Scientist: The target is a Uma2 family endonuclease from Sphingomonas, or possibly one domain of it: MRTDPAYRKITADEFLAMDFNTDRRFELHDGVIVMMAGGSEAHAWVQGNLHVALRIVLKGSGCRPYGPDMAVRTSTTDIRYPDLSIHCGPRPDNDEAITALDAPVAIVEVLSPGTTTLDQGTKLEEFKALASVQAVAFVDPVNELVRTVSRHAGGGWIDTMFAARDLDFPFLGVTIPHAEIFAAD

The starting design is a 68-residue minibinder: MDKEEILEEYEELVENIDDQREALLKVLEEVAEKYADLADDPEFFEFLLKLQIEAAIYFSEKLQEKNQ

Here is the predicted structure of the unmutated complex.
């Protein structure tokens, strides 16, 4: 009796080398290629607000935000494209060859239509497993809520749960006011 | 083998599965089991890989249609 799947898991390296021959976007979830859902106007608007705010606040700090085109390798069989990932240290010398990064210090996910509580939990655990990650934030563009799960200095994690609050990454000296995240213009 | 015809054949198998990864795994397992005699053929592995990409598109679009 077989105990393993009849198919072979795709590695992150294999995934990153693929030509999908389509404008659709995919992630790799434990060796399985999964199509990414499209975002709403609300999702795109809030993601843009966050990206601008983070780029300004982090300028000159040695850290920078990347948008959803930057792959994050979370394991040998997992590739994610978070709405924002914050990375520190000098930019790579061979930047054209780099298609994935593996040591973000923070992740920000803007919820989109069809995002489930299960999907959020799975993503959260994946990012928490990266030793570099100090915080994962979830932003609800419809209800204008922010949740942050941050690594505690004494061990473990502090989860703020969703509420109307600022995006706060104290370890980076970052606070993005709620009004700026959800600004109409 | 025609990947679109395979996907249509297995649509009933996955119609009540809301999780995309779970649905894709189910189809891949069924196809690999049906064609078990080809398991050692590298061309069949390439076929399964391309099927996986097309299935991801197909079932994502079908799920969106159900939710409209």
């Amino acid at each position: 009796m077989r105990t393993d799947p009849a198919y072979r898991k795709i590695t992150a390296d294999e995934f990153l080398a693929m030509d999908f021959n389509t404008d659709r976007r995919f992630e790799l979830h434990d060796g399985v290629i999964v199509m990414m859902a499209g975002g709403s106007e609300a999702h795109a608007w809030v993601q843009g607000n966050l990206h601008v705010a983070l780029r300004i606040v982090l300028k000159g700090s040695g850290c920078r935000p990347y948008g959803p085109d930057m792959a994050v390798r979370t394991s040998t069989t997992d590739i994610r494209y978070p709405d924002l990932s914050i990375h520190c240290g000098p930019r790579p010398d061979n930047d054209e060859a780099i298609t994935a990064l593996d040591a973000p210090v923070a992740i920000v996910e803007v919820l989109s239509p069809g995002t489930t509580t299960l999907d959020q939990g799975t993503k959260l655990e994946e990012f928490k497993a990266l030793a570099s990650v100090q915080a994962v934030a979830f932003v609800d563009p419809v209800n204008e809520l922010v949740r942050t799960v941050s690594r505690h200095a004494g061990g473990g994690w502090i989860d703020t749960m969703f509420a109307a609050r600022d995006l706060d990454f104290p370890f980076l000296g970052v606070t993005i006011p709620h009004a700026e995240i959800f600004a109409a213009d | 083998m025609d990947k679109e015809e395979i996907l249509e054949e297995y649509e009933e198998l996955v119609e009540n599965i809301d999780d995309q990864r779970e649905a894709l795994l189910k189809v891949l397992e069924e196809v690999a089991e049906k064609y078990a005699d080809l398991a050692d053929d590298p061309e069949f592995f390439e076929f399964l890989l391309k099927l996986q990409i097309e299935a991801a598109i197909y079932f994502s679009e079908k799920l969106q249609e159900k939710n409209q």

Where do they meet?

Colleague: The binder's second helix lies against the target's A6, Y7 and the stretch from H29 to M35. Its third helix covers the target's I10, M18, F20 and F26, with a salt bridge to R24 at one end. None of these binders has been made or tested, so every structure and outcome is a prediction.

Scientist: Would mutating L to E at position 25 and A to E at position 56 hurt the binder's grip?

Colleague: Yes, predicted binding is far weaker, with no reliable placement on the target. Binder L25 lay against the target's Y7 and V32, and binder A56 against F26. Putting carboxylates on these greasy surfaces is probably costly, though either mutation could be responsible.

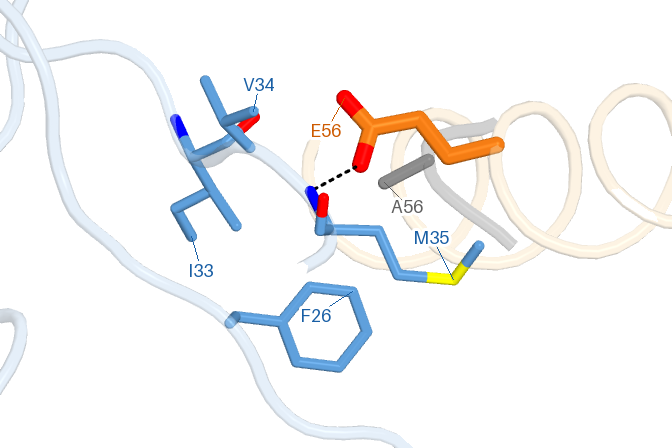
A to E at position 56 near target F26, I33, V34 and M35, with the old side chain gray, the new one orange and target residues blue. In every panel, a dashed line is a polar contact in that particular model; a bond that most other predictions lack is treated as absent in the text.

Scientist: Does a variant with Q to D at position 20, L to A at position 28 and E to D at position 61 retain less affinity than the start?

Colleague: Yes, far less is predicted, and its position becomes uncertain. Binder Q20 hydrogen-bonded to the target's M35 backbone, L28 touched target Y7, and E61 paired with target R24. All the replacements are shorter and may fall short of those partners.

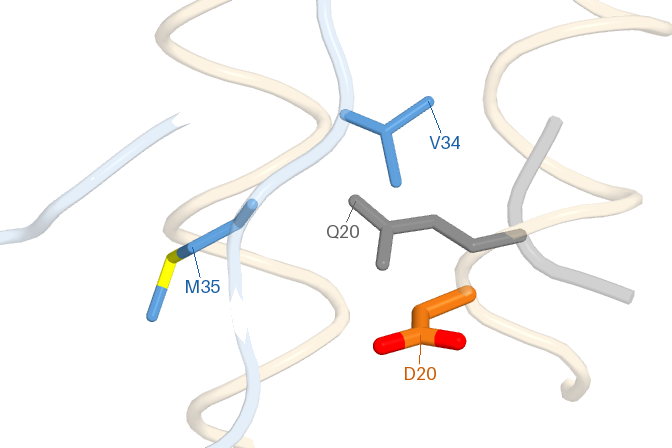
Q to D at position 20, with target V34 and M35.

Scientist: Characterise the outcome of R to Q at position 21 with L to F at position 49.

Colleague: Impaired binding is predicted, without a trustworthy docking arrangement. Binder R21 formed a salt bridge with target D30, which neutral glutamine cannot do. Phenylalanine may also crowd the target's I10 and M18, where binder L49 sat.

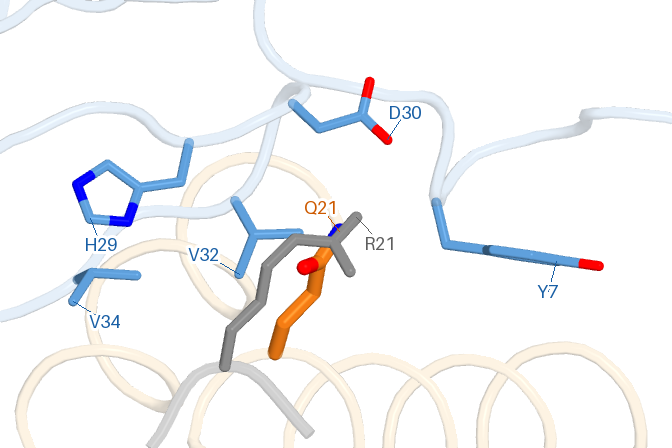
R to Q at position 21, with target H29, D30 and V32.

Scientist: Do R to Y at position 21 and L to R at position 25 leave binding better or worse?

Colleague: Far better in the prediction, making this the best design so far. Binder Y21 lies against the target's H29, D30 and V32, with a hydrogen bond to D30 in place of the salt bridge. Binder R25 keeps target Y7 but leaves V32, which binder L28 now reaches, and binder E29 gains a hydrogen bond to the target's A6 backbone. The helix may be seated more snugly, but neither mutation can take sole credit.

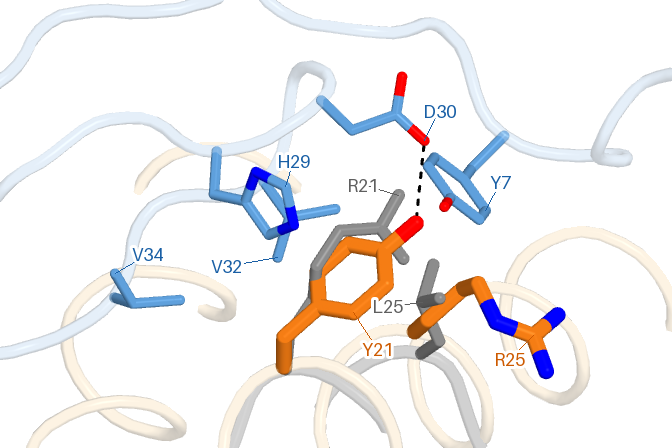
R to Y at position 21 and L to R at position 25, with target Y7, H29, D30 and V32.

Scientist: Would Q to M at position 20 weaken that grip?

Colleague: Yes, the predicted loss is large. Binder Q20 touched the target's V34 and M35 and hydrogen-bonded to the M35 backbone, whereas methionine makes no lasting contact. Binder Y21 also loses its hold on target D30. Glutamine's amide seems to anchor this end of the helix in a way a similarly sized nonpolar chain cannot.

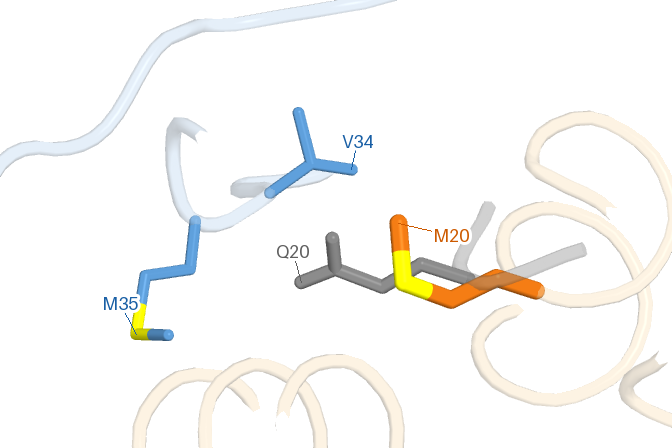
Q to M at position 20, with target V34 and M35.

Scientist: Does S to N at position 60 retain less affinity than the best design so far?

Colleague: No, predicted affinity is about the same. Both small polar side chains rest against target M35, and serine stays.

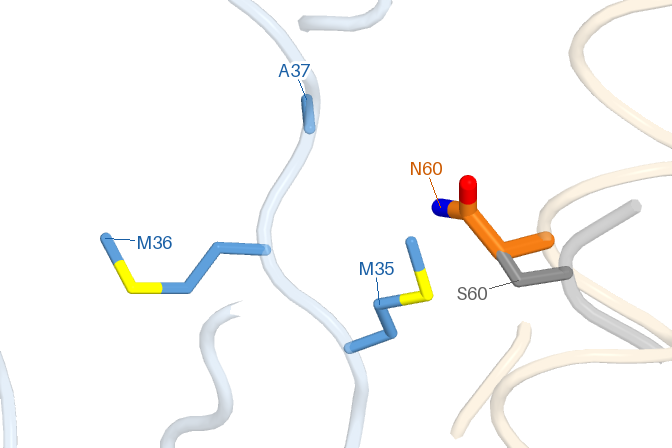
S to N at position 60, with target M35, M36 and A37.

Scientist: How would you characterise R to E at position 25 with A to F at position 56?

Colleague: Severely impaired binding is expected, and the complex cannot be modelled with confidence. Binder R25 lay against target Y7, and binder A56 fitted against the target's F26 and V34. A ring may be too big for that space, although the charge reversal could matter too.

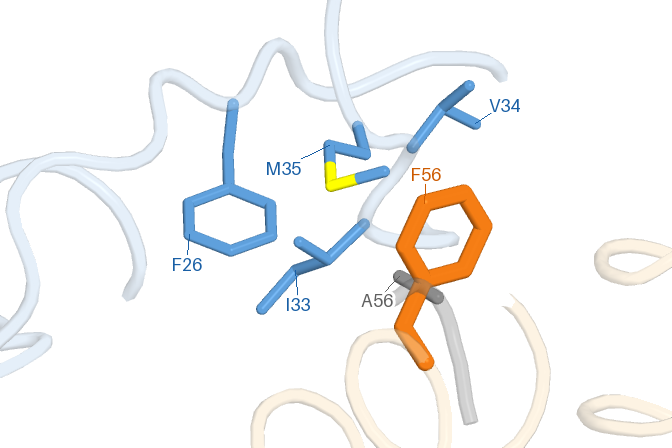
A to F at position 56, with target F26, I33, V34 and M35.

Scientist: Is binding better or worse with L to A at position 28, E to L at position 29 and E to D at position 33?

Colleague: Worse, by prediction. Binder A28 keeps target Y7 but no longer reaches V32. Binder L29 touches the target's R2 and Y7 but loses the hydrogen bond to the A6 backbone. Binder D33 trades target A6 for a salt bridge with R2, which apparently does not make up for the losses.

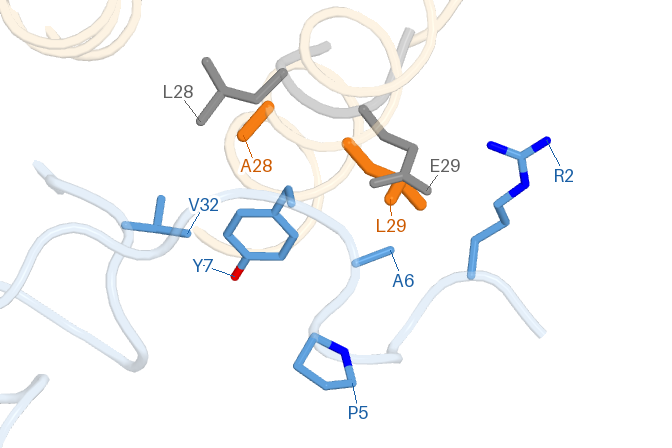
E to L at position 29 and L to A at position 28, with target R2, A6, Y7 and V32.

Scientist: Would E to N at position 29 with A to S at position 32 hurt the grip?

Colleague: No, predicted binding holds steady, and neither is kept. Binder N29 shifts from target P5 to Y7 while preserving the bond to the A6 backbone. Binder S32 touches the target's A6 and Y7, as alanine did.

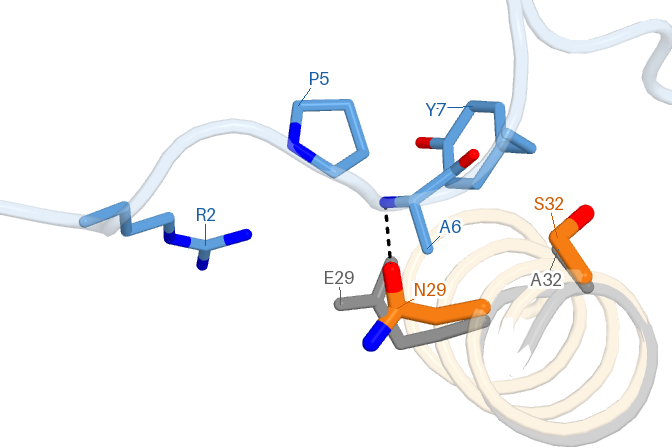
E to N at position 29 and A to S at position 32, with target P5, A6 and Y7.

Scientist: Does A to M at position 56 with S to E at position 60 retain less affinity?

Colleague: Yes, far less is predicted, with no dependable binding position. Larger side chains replace small ones that faced the target's F26, V34 and M35. Enlarging binder position 56 has again accompanied a heavy loss, which suggests crowding, though always alongside another mutation.

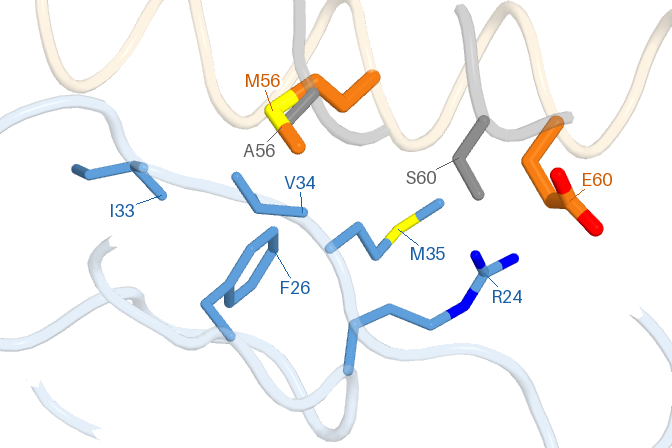
A to M at position 56 and S to E at position 60, with target F26, V34 and M35.

Scientist: Characterise Y to F at position 21 with E to D at position 29.

Colleague: Essentially unchanged binding is predicted, so neither is adopted. Binder F21 loses the hydrogen bond to target D30 but keeps the ring contacts and adds V34. Binder D29 still bonds to the target's A6 backbone and gains a salt bridge with R2. The ring may matter more than its hydroxyl, unless that bridge masks a loss.

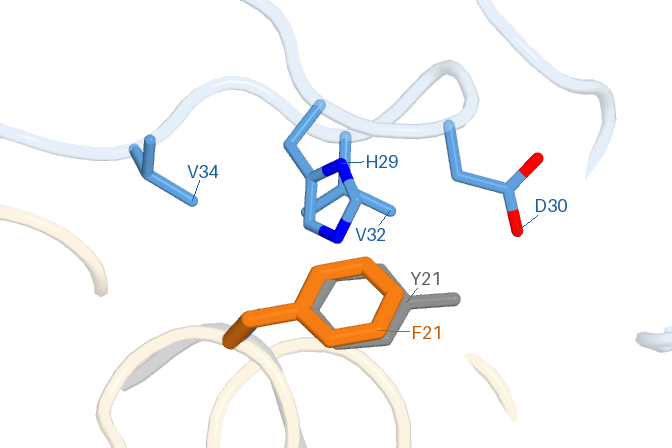
Y to F at position 21, with target H29, D30, V32 and V34.

Scientist: Does E to N at position 29 alone leave binding better or worse?

Colleague: Neither; modelled binding looks about equal, and glutamate stays. Asparagine keeps the hydrogen bond to the target's A6 backbone, so a negative charge appears unnecessary here.

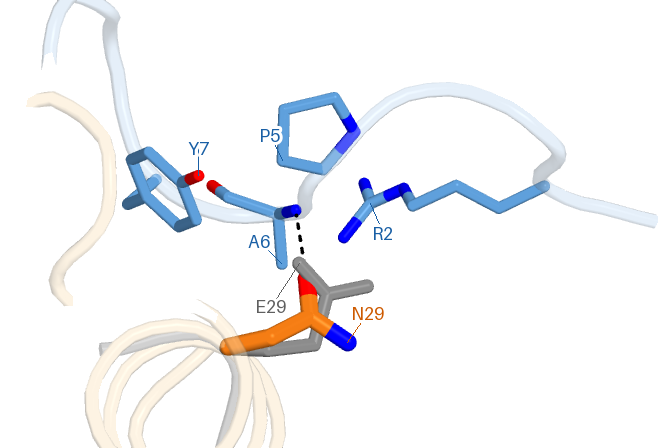
E to N at position 29, with target P5, A6 and Y7.

Scientist: Would E to R at position 29, Q to M at position 52 and I to R at position 53 hurt the grip?

Colleague: Yes, predicted binding drops sharply and the binder has no clear placement. Binder E29 and Q52 hydrogen-bonded to the target backbone at A6 and I33, and binder I53 sat against the target's F20 and F26. Losing those bonds or burying a charge among the rings could each explain it.

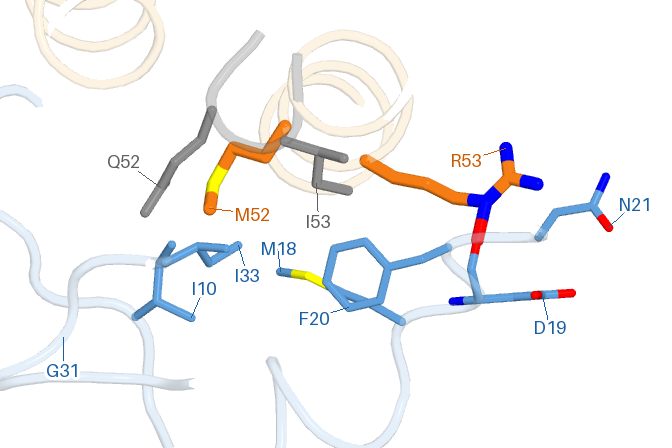
Q to M at position 52 and I to R at position 53, with target M18, F20 and I33.

Scientist: Does Y to R at position 21, with R to I at position 25 and L to F at position 49, retain less affinity?

Colleague: Yes, far less in the prediction. Binder R21 regains its salt bridge with target D30, I25 touches the target's Y7 and V32, and F49 still meets the target's I10 and M18. Neighbours slip, however: binder L24, L28 and E29 lose target V34, V32 and P5, respectively. Undoing the tyrosine and arginine pair may unseat the helix, and phenylalanine may add crowding.

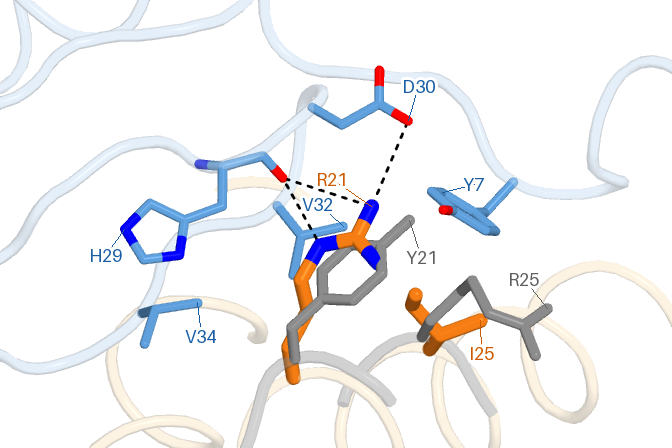
Y to R at position 21 and R to I at position 25, with target Y7, H29, D30 and V32.

Scientist: What is the outcome of A to S at position 32 alone?

Colleague: Predicted binding is about unchanged, so alanine stays. Serine meets the same target residues, A6 and Y7, with no new hydrogen bond.

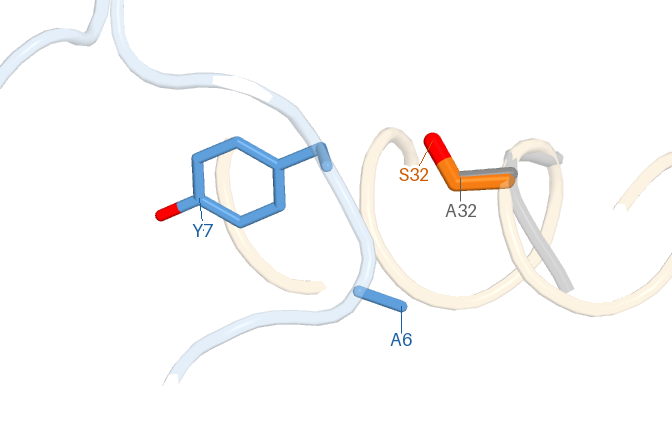
A to S at position 32, with target A6 and Y7.

Scientist: Is binding better or worse with A to S at position 32, L to V at position 49 and A to G at position 56?

Colleague: Better, as predicted, and all three enter the best design so far. Binder S32 keeps the target's A6 and Y7, and V49 keeps I10 and M18. Binder G56 leaves target F26 and V34 and only grazes M35, while binder F45 gains target I10. Since serine alone was neutral, the smaller residues may help by letting the third helix settle, but their effects cannot be separated.

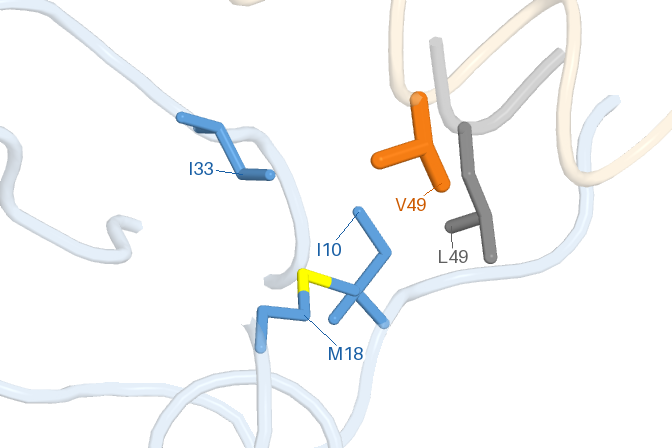
L to V at position 49, with target I10, M18 and I33.

Scientist: Would S to N at position 60 hurt this design's grip?

Colleague: No, it is predicted to improve it, and it is kept. Asparagine touches target M35 just as serine did, so the contacts do not explain the gain. The same mutation was neutral earlier, so its value may depend on the surroundings, perhaps G56 one helical turn away.

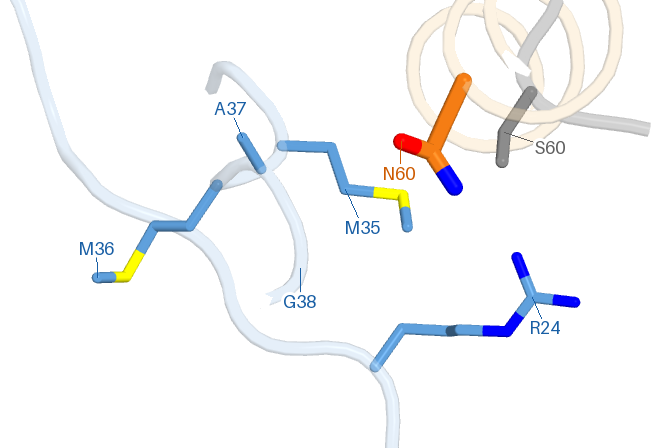
S to N at position 60, with target R24, M35, M36 and A37.

Scientist: Which design is best overall?

Colleague: That one, with Y21, R25, S32, V49, G56 and N60. It is predicted to bind far better than the start, through a confidently modelled interface: MDKEEILEEYEELVENIDDQYEALRKVLEEVSEKYADLADDPEFFEFLVKLQIEAGIYFNEKLQEKNQ

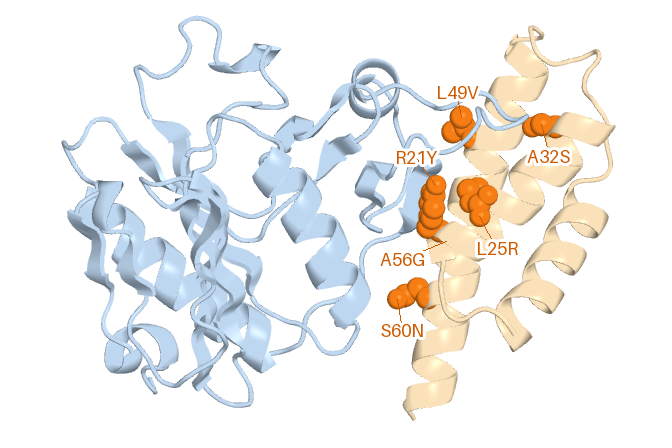
The final complex, with the target pale blue, the binder pale orange and side chains that differ from the start as orange spheres.

Scientist: What does this target want from a binder?

Colleague: The predictions favor polar side chains that reach its backbone: binder Q20 to target M35, Q52 to I33, and E, D or N at position 29 to A6. The evidence is most direct for Q20. They also favor an aromatic residue at binder position 21 against the target's H29, D30 and V32, together with R25 beside target Y7 and L28 against Y7 and V32.

On the third helix, they favor nonpolar binder residues, V49 at target M18 and I53 at F20 and F26, with a tiny residue at position 56. In that setting, binder N60 suits target M35, and E61 keeps its salt bridge to target R24. They argue against methionine at binder position 20 and, judging only from combined mutations, against glutamate at 25, phenylalanine at 49, arginine at 53 and anything larger than alanine at 56.